# Tuning a minibinder against a lipocalin-like protein

Our target was a lipocalin-like protein from Anseongella ginsenosidimutans.

Target sequence: MLKFLMIAFMVTVFTSQGQAQEKNWTGTWQYSAPSADYPYQNGKIIFSGEEKELKVVLETNGRKIEARNIKAAKNQVSFDLTIEGELIKVSLQVKDKKLTGTASYSGGEIALSGKRPA

Starting minibinder: SELEAELAILEAILNVLQDDYNALADILVALKKKLKAGEGSPAALKAAIAKVRQDMAEYGPPAKKVSKQIEEVEAKIEEEEKKKGGGHHHH

Computed backbone of the complex, before any changes:
């Protein structure tokens, strides 16, 4: 009986409440990284899902690259990408409807900015 | 229109450059995986990786040029559509 109630509670909470409240960084951003190699200087970052099932996709150079190790707060999000076999650690923050941050890898650090699509 | 035809040609060129770049990127990843796994000769793999990176870098300048040409043609198309569209319209 107790185990059944715990299962029903978790199912009910998951189905009735849905995911956590939308964060300021969710949705689609048009990003710019002018100091990156050409193929990756511009594109889109797409944030979807909720905190426990958060998804981040980078669309650039004719490809979609899924992020891993996603960590999120109200105005901050970080994640890892694998690009051309290199680990890229991305750290972003939202202020005044703009994304700013950095992408770090073995060769250095690249500044990143983003804005909502027009 | 001639502008729309020019745009289609430029976009096709960019797609080819992207496809060629990405084919080399897939080879690069495969070579890096072999090196990490200790498969084959480390010296030969490092040389192949360097060669593939060199070949990939050659796509940067032409892709950037074509991307800029696309932006310029798109701006001309938008400008012509404003003239043909008539009416008072602000963006």
């Amino acid at each position: 009986m107790l185990k059944f109630l715990m299962i029903a509670f978790m199912v009910t909470v998951f189905t009735s409440q849905g995911q956590a409240q939308e964060k300021n960084w969710t949705g689609t951003w048009q990003y710019s990284a002018p100091s990156a190699d050409y193929p990756y200087q511009n594109g889109k970052i797409i944030f979807s899902g909720e905190e426990k099932e958060l998804k981040v996709v980078l669309e650039t150079n004719g490809r979609k690259i899924e992020a891993r190790n996603i960590k999120a707060a109200k105005n901050q999000v970080s994640f890892d990408l694998t690009i051309e076999g290199e680990l890229i650690k991305v750290s972003l923050q939202v202020k005044d409807k703009k994304l700013t941050g950095t992408a770090s890898y073995s060769g250095g650090e690249i500044a990143l900015s983003g804005k909502r699509p027009a | 229109s001639e502008l729309e035809a020019e745009l289609a040609i430029l976009e096709a060129i960019l797609n080819v450059l992207q496809d060629d770049y990405n084919a080399l990127a897939d080879i690069l990843v495969a070579l890096k995986k072999k090196l990490k796994a200790g498969e084959g000769s480390p010296a030969a793999l490092k040389a192949a990786i360097a060669k593939v990176r060199q070949d990939m870098a050659e796509y940067g300048p032409p892709a950037k040029k074509v991307s800029k040409q696309i932006e310029e043609v798109e701006a001309k198309i938008e400008e012509e559509e404003k003239k043909k569209g008539g009416g008072h319209h602000h963006h």

Every structure and binding effect here came from computation, and none from experiment.

## The middle and end of helix 1

We began with Y21K/V29I, in the binder's first helix. Tyr21 lay against the target's Pro39 and Glu84, hydrogen bonding to the latter, and Val29 also touched Glu84. The variant ranked far lower than the starting design, which remained our template, the best design so far. No reliable bound pose emerged. Losing the aromatic ring was a plausible cause, though the two mutations were not separated.

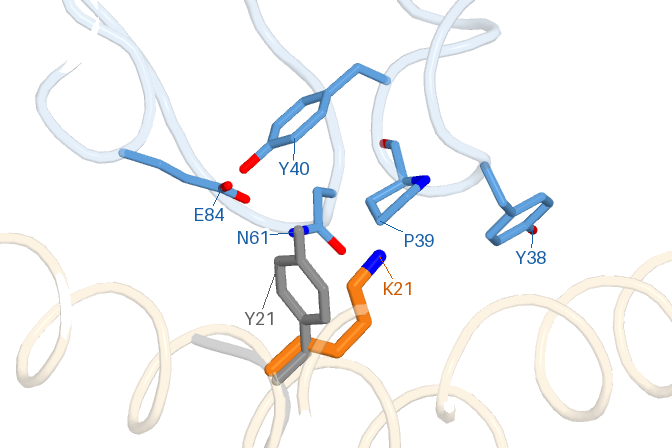
Y21K overlaid on the template's pose near target Pro39 and Glu84, with the old side chain gray, the new one orange and target residues blue. These views use one predicted model apiece and draw its polar contacts as dashes; some don't hold up in repeat predictions, and the text doesn't count them.

The next step, Y21W, changed only that tyrosine beside target Pro39 and Glu84. It was predicted to weaken binding. Tryptophan packed against the target's helical Tyr38, Pro39 and Tyr40 and hydrogen bonded to Tyr40 and Glu84, but no longer packed on Glu84. Perhaps the larger ring fitted less well between that helix and the Glu84 loop.

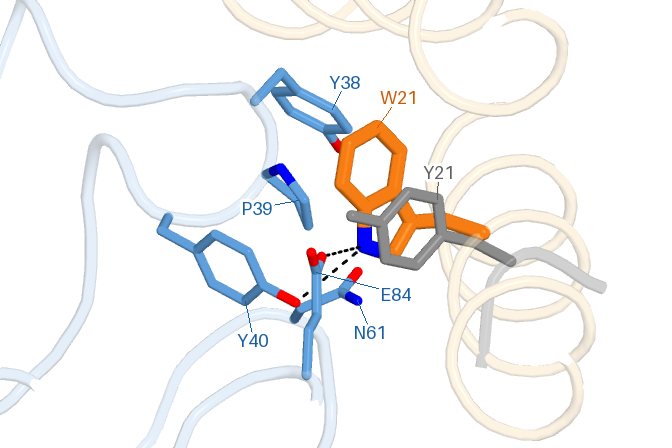
Y21W among target Tyr38, Pro39, Tyr40 and Glu84.

Then came L28D/K32D. Binder Leu28 only grazed target Glu84, while Lys32 hydrogen bonded to that residue's backbone and formed a salt bridge with target Glu86. The predicted loss was large, and the binder could not be placed with confidence. Two new carboxylates facing an acidic patch probably turned attraction into repulsion.

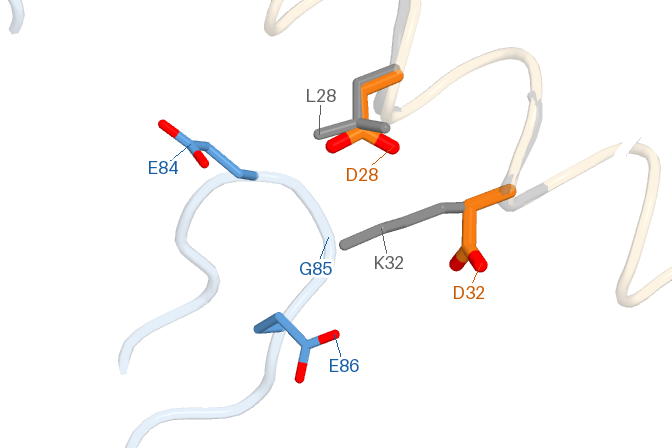
L28D/K32D overlaid on the template's pose, beside target Glu84, Gly85 and Glu86.

N22I replaced an asparagine that hydrogen bonded to the backbone and side chain of target Asn61 and rested against Arg63. This variant underperformed badly in silico. It had no dependable pose, possibly because isoleucine gave up those bonds without enough packing in return.

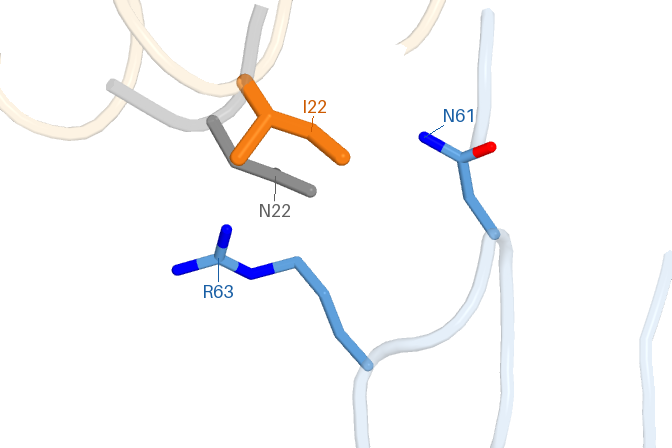
N22I beside target Asn61 and Arg63.

D26E/M56K altered both helices. Binder Asp26 formed a salt bridge with target Arg63, and Met56, on helix 2, brushed target Glu84. The predicted effect was strongly negative. With no trustworthy complex to inspect, we could not tell whether the longer acid or the new positive charge was responsible.

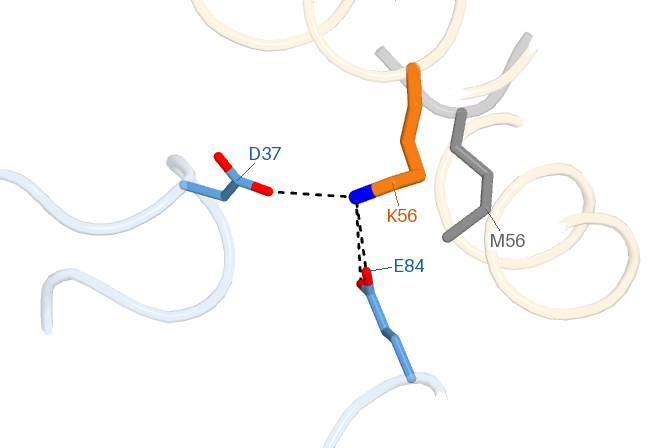
M56K near target Asp37 and Glu84.

## Around the target's Tyr38 and Asn61

L14F changed a helix 1 leucine that had no steady contact with the target. It ranked higher and became the template. The new phenylalanine only just reached target Tyr38. An aromatic neighbor may have suited that ring, but so light a contact hardly explained the gain.

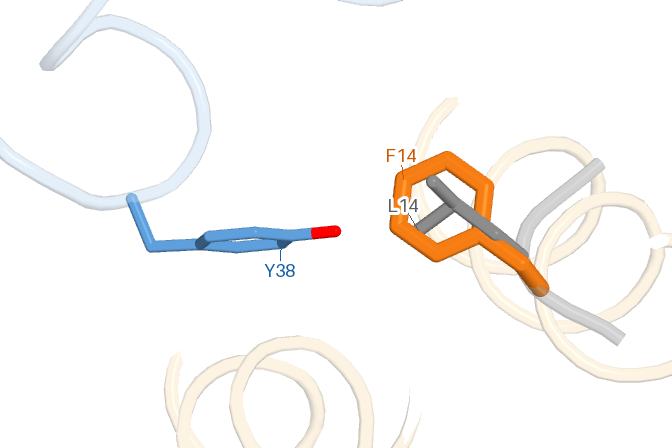
L14F near target Tyr38.

On this template, N22F again replaced the asparagine that engaged target Asn61 and Arg63. The result was a predicted loss. Phe22 packed against target Pro39 and Arg63, binder Phe14 settled onto Tyr38, and binder Gln18 gained a hydrogen bond to the Asn61 backbone. In this setting, the new contacts apparently did not repay the loss of the asparagine's bonds.

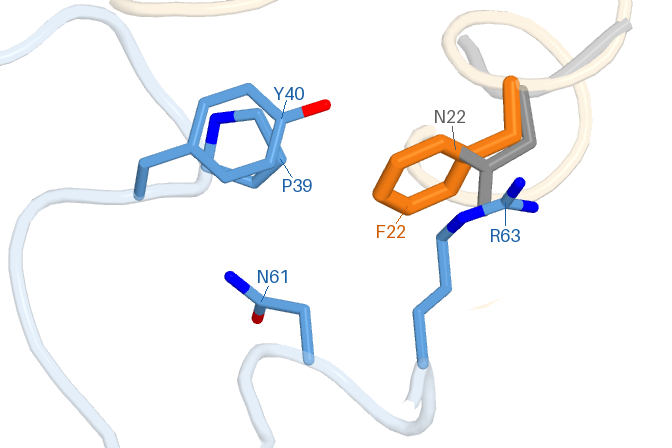
N22F among target Pro39, Tyr40, Asn61 and Arg63.

Over on helix 2, G60Q added a side chain where glycine had skimmed target Tyr38. The ranking was essentially unchanged, and the template kept glycine. Gln60 did pack against Tyr38, so an added contact was not necessarily an advantage.

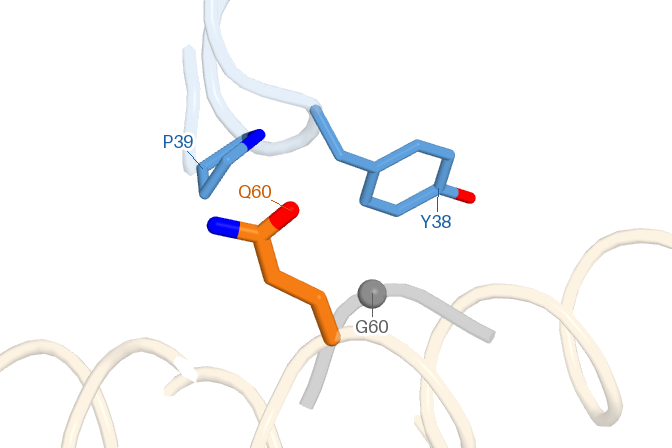
G60Q beside target Tyr38 and Pro39.

In Q18V/E71D, the old Gln18 on helix 1 leaned on the target's loop residue Asn61, while Glu71 on helix 2 had no lasting target contact. The pair was predicted to weaken binding greatly. No convincing pose was found, and position 18 seemed the likelier cause because it sat at the interface.

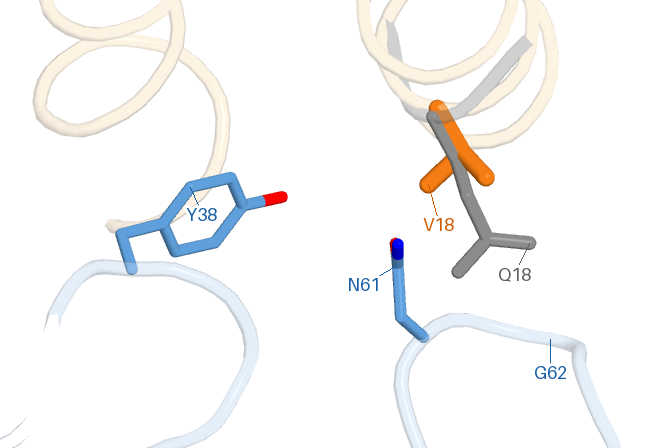
Q18V overlaid on the template's pose, near target Tyr38, Asn61 and Gly62.

The following step took Q18V alone, removing the same glutamine from beside target Asn61. It too ranked far lower, again without a reliable pose, so this mutation was sufficient for a large loss. The shorter valine may have left space that its neighbors in this template could not fill.

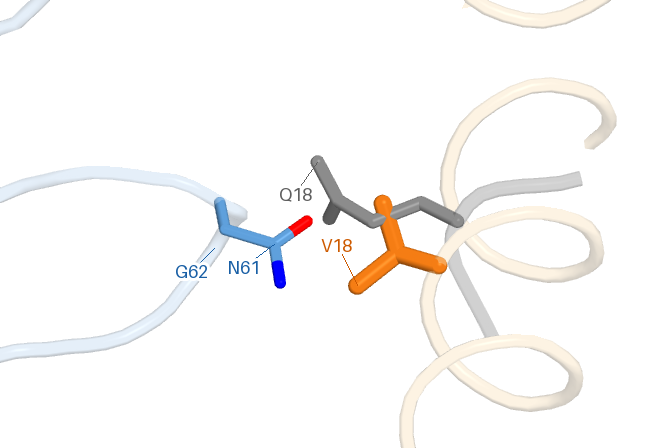
Q18V beside target Asn61 and Gly62.

## Helix 1 opposite Asn61 and Arg63

A25S added a hydroxyl to a binder alanine that lightly touched target Glu84. The predicted effect was about neutral, and the mutation was not kept. Ser25 only grazed target Arg63 and Glu84, while binder Tyr59 came to rest on Tyr38. The hydroxyl seemed to find no useful partner.

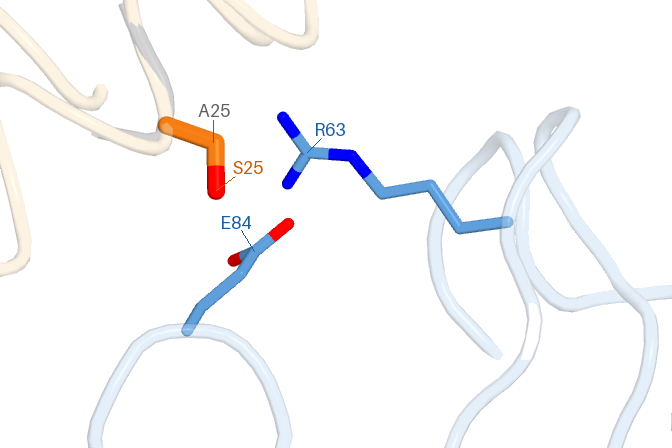
A25S near target Arg63 and Glu84.

N22M/D26E changed both the asparagine bonded to target Asn61 and the aspartate paired with target Arg63. In silico, it underperformed the template by a wide margin. Met22 packed against Pro39 and Arg63, but the hydrogen bonds were gone, and Glu26 made no steady contact. Keeping the charge had not kept the salt bridge, suggesting that side-chain length mattered, though either mutation could have contributed.

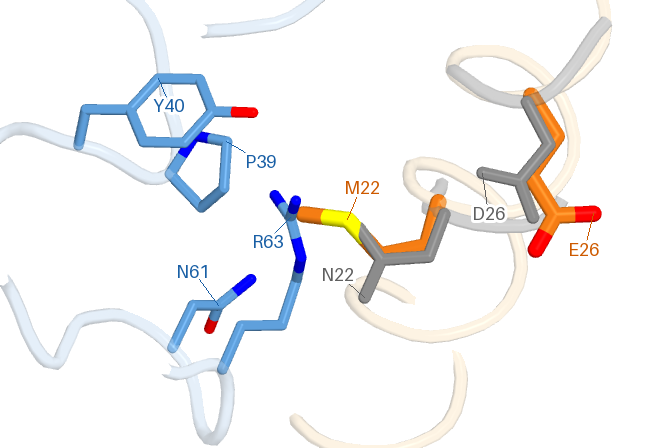
N22M/D26E with target Pro39, Tyr40, Asn61 and Arg63.

Q18V/N22F replaced both binder amides that touched target Asn61, including the asparagine resting on Arg63. The pair was predicted to strengthen binding greatly, and it became the template. Val18 packed against target Tyr38 and Asn61, and Phe22 against Pro39, Tyr40, Asn61 and Arg63. Binder Phe14 and Leu17 also packed on Tyr38, which gained a hydrogen bond with the Leu17 backbone.

Recall that each mutation alone had ranked lower on the very same template. The benefit belonged to the combination. Perhaps the small valine let the large ring seat fully, while the ring supplied packing that valine alone lacked.

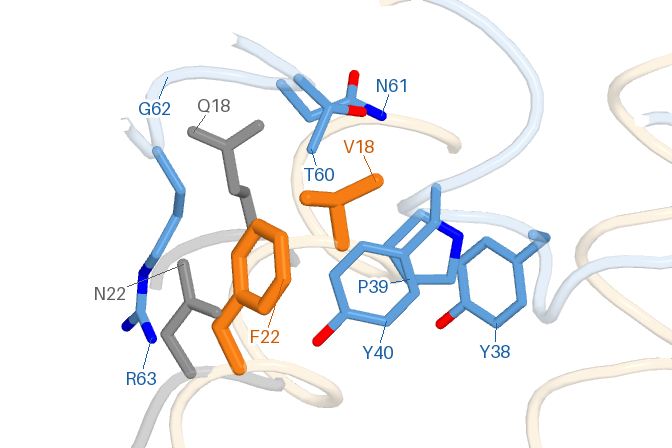
Q18V/N22F among target Tyr38, Pro39, Tyr40, Asn61 and Arg63.

## Both helices against Tyr38, Pro39 and Tyr40

A63G removed a helix 2 methyl group that sat against target Tyr38. The variant ranked lower. Gly63 scarcely reached that ring, and binder Tyr21 and Ala25 lost their packing on target Asp37 and Glu84, respectively. The methyl probably helped seat the binder, and glycine may also have loosened the helix.

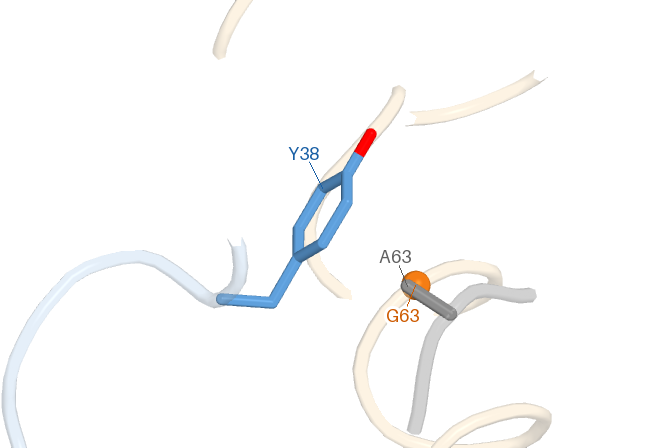
A63G beside target Tyr38.

V18N/F22D put polar side chains where Val18 had touched target Tyr38 and Asn61, and Phe22 had spanned Pro39, Tyr40, Asn61 and Arg63. A large predicted loss followed. Asn18 hydrogen bonded to Tyr38 and, through its backbone, to Arg63, while Asp22 formed a salt bridge with Arg63. More polar contacts appeared elsewhere, but binder Phe14 and Leu17 lost their hold on Tyr38. Polar groups must shed water to pair up, which may be why these bonds could not replace the nonpolar packing.

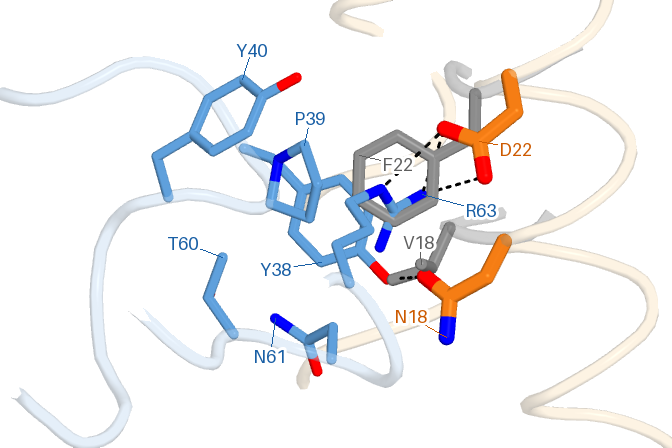
V18N/F22D among target Tyr38, Pro39, Asn61 and Arg63.

Y21L/F22I exchanged two rings for aliphatic side chains. By now, binder Tyr21 packed along target Asp37 through Tyr40 and on Glu84, hydrogen bonding to both acids, while Phe22 reached from Pro39 across to Arg63. The predicted effect was sharply negative, and no credible pose remained. The smaller side chains probably covered too little surface, and leucine offered no hydroxyl, but their separate shares were unknown.

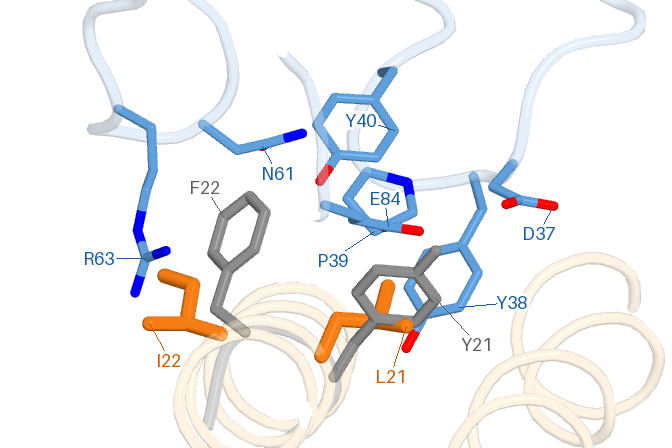
Y21L/F22I overlaid on the template's pose, near target Asp37, Pro39, Tyr40, Arg63 and Glu84.

L17V/F22T changed the leucine that held target Tyr38 and the phenylalanine covering Pro39, Tyr40, Asn61 and Arg63. This design ranked far lower than the template. Its placement on the target was uncertain. Both replacements were smaller and beta-branched, so lost packing and a less stable helix were both plausible reasons.

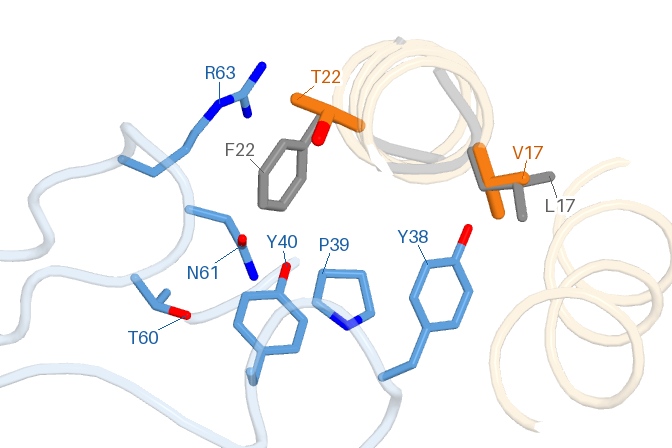
L17V/F22T overlaid on the template's pose, near target Tyr38, Pro39, Asn61 and Arg63.

## The whole interface

The best design carried L14F/Q18V/N22F. It ranked far higher than the start, and its interface was predicted with confidence.

Final sequence: SELEAELAILEAIFNVLVDDYFALADILVALKKKLKAGEGSPAALKAAIAKVRQDMAEYGPPAKKVSKQIEEVEAKIEEEEKKKGGGHHHH

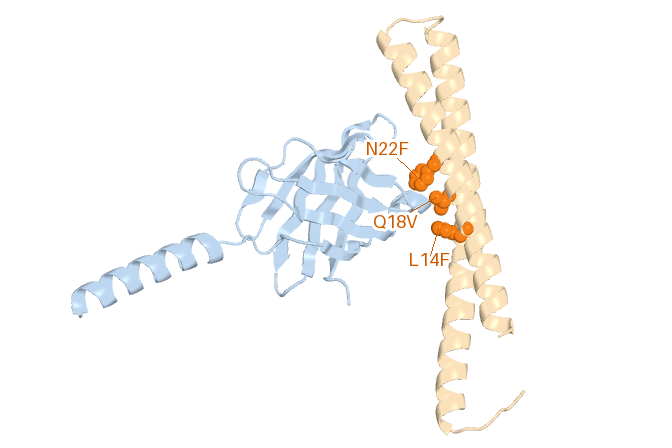
The final complex, with the target pale blue, the binder pale orange and the L14F/Q18V/N22F side chains as orange spheres.

So what did this target want? The predictions favored a largely nonpolar binder face around target Tyr38, Pro39 and Tyr40. Binder Phe14, Leu17 and Val18 on helix 1, with Tyr59 and Ala63 on helix 2, gathered around Tyr38. Position 21 did best as tyrosine, which combined packing with hydrogen bonds to target Asp37 and Glu84. Position 22 did best as phenylalanine, but only with the small, nonpolar valine one turn away at 18.

Beside that face, the favored design matched the target's charges. Binder Asp26 paired with target Arg63, and binder Lys32 and Arg53 with target Glu86, while binder Ala25, Val29 and Met56 packed against Glu84.

The predictions disfavored designs that put acids opposite Glu84 and Glu86, made positions 18 and 22 polar, replaced Tyr21 or stripped Ala63 to glycine. Lengthening Asp26 was also suspect, though never tested alone. Above all, they favored choosing positions 18 and 22 together, as a compact hydrophobic side chain beside an aromatic ring.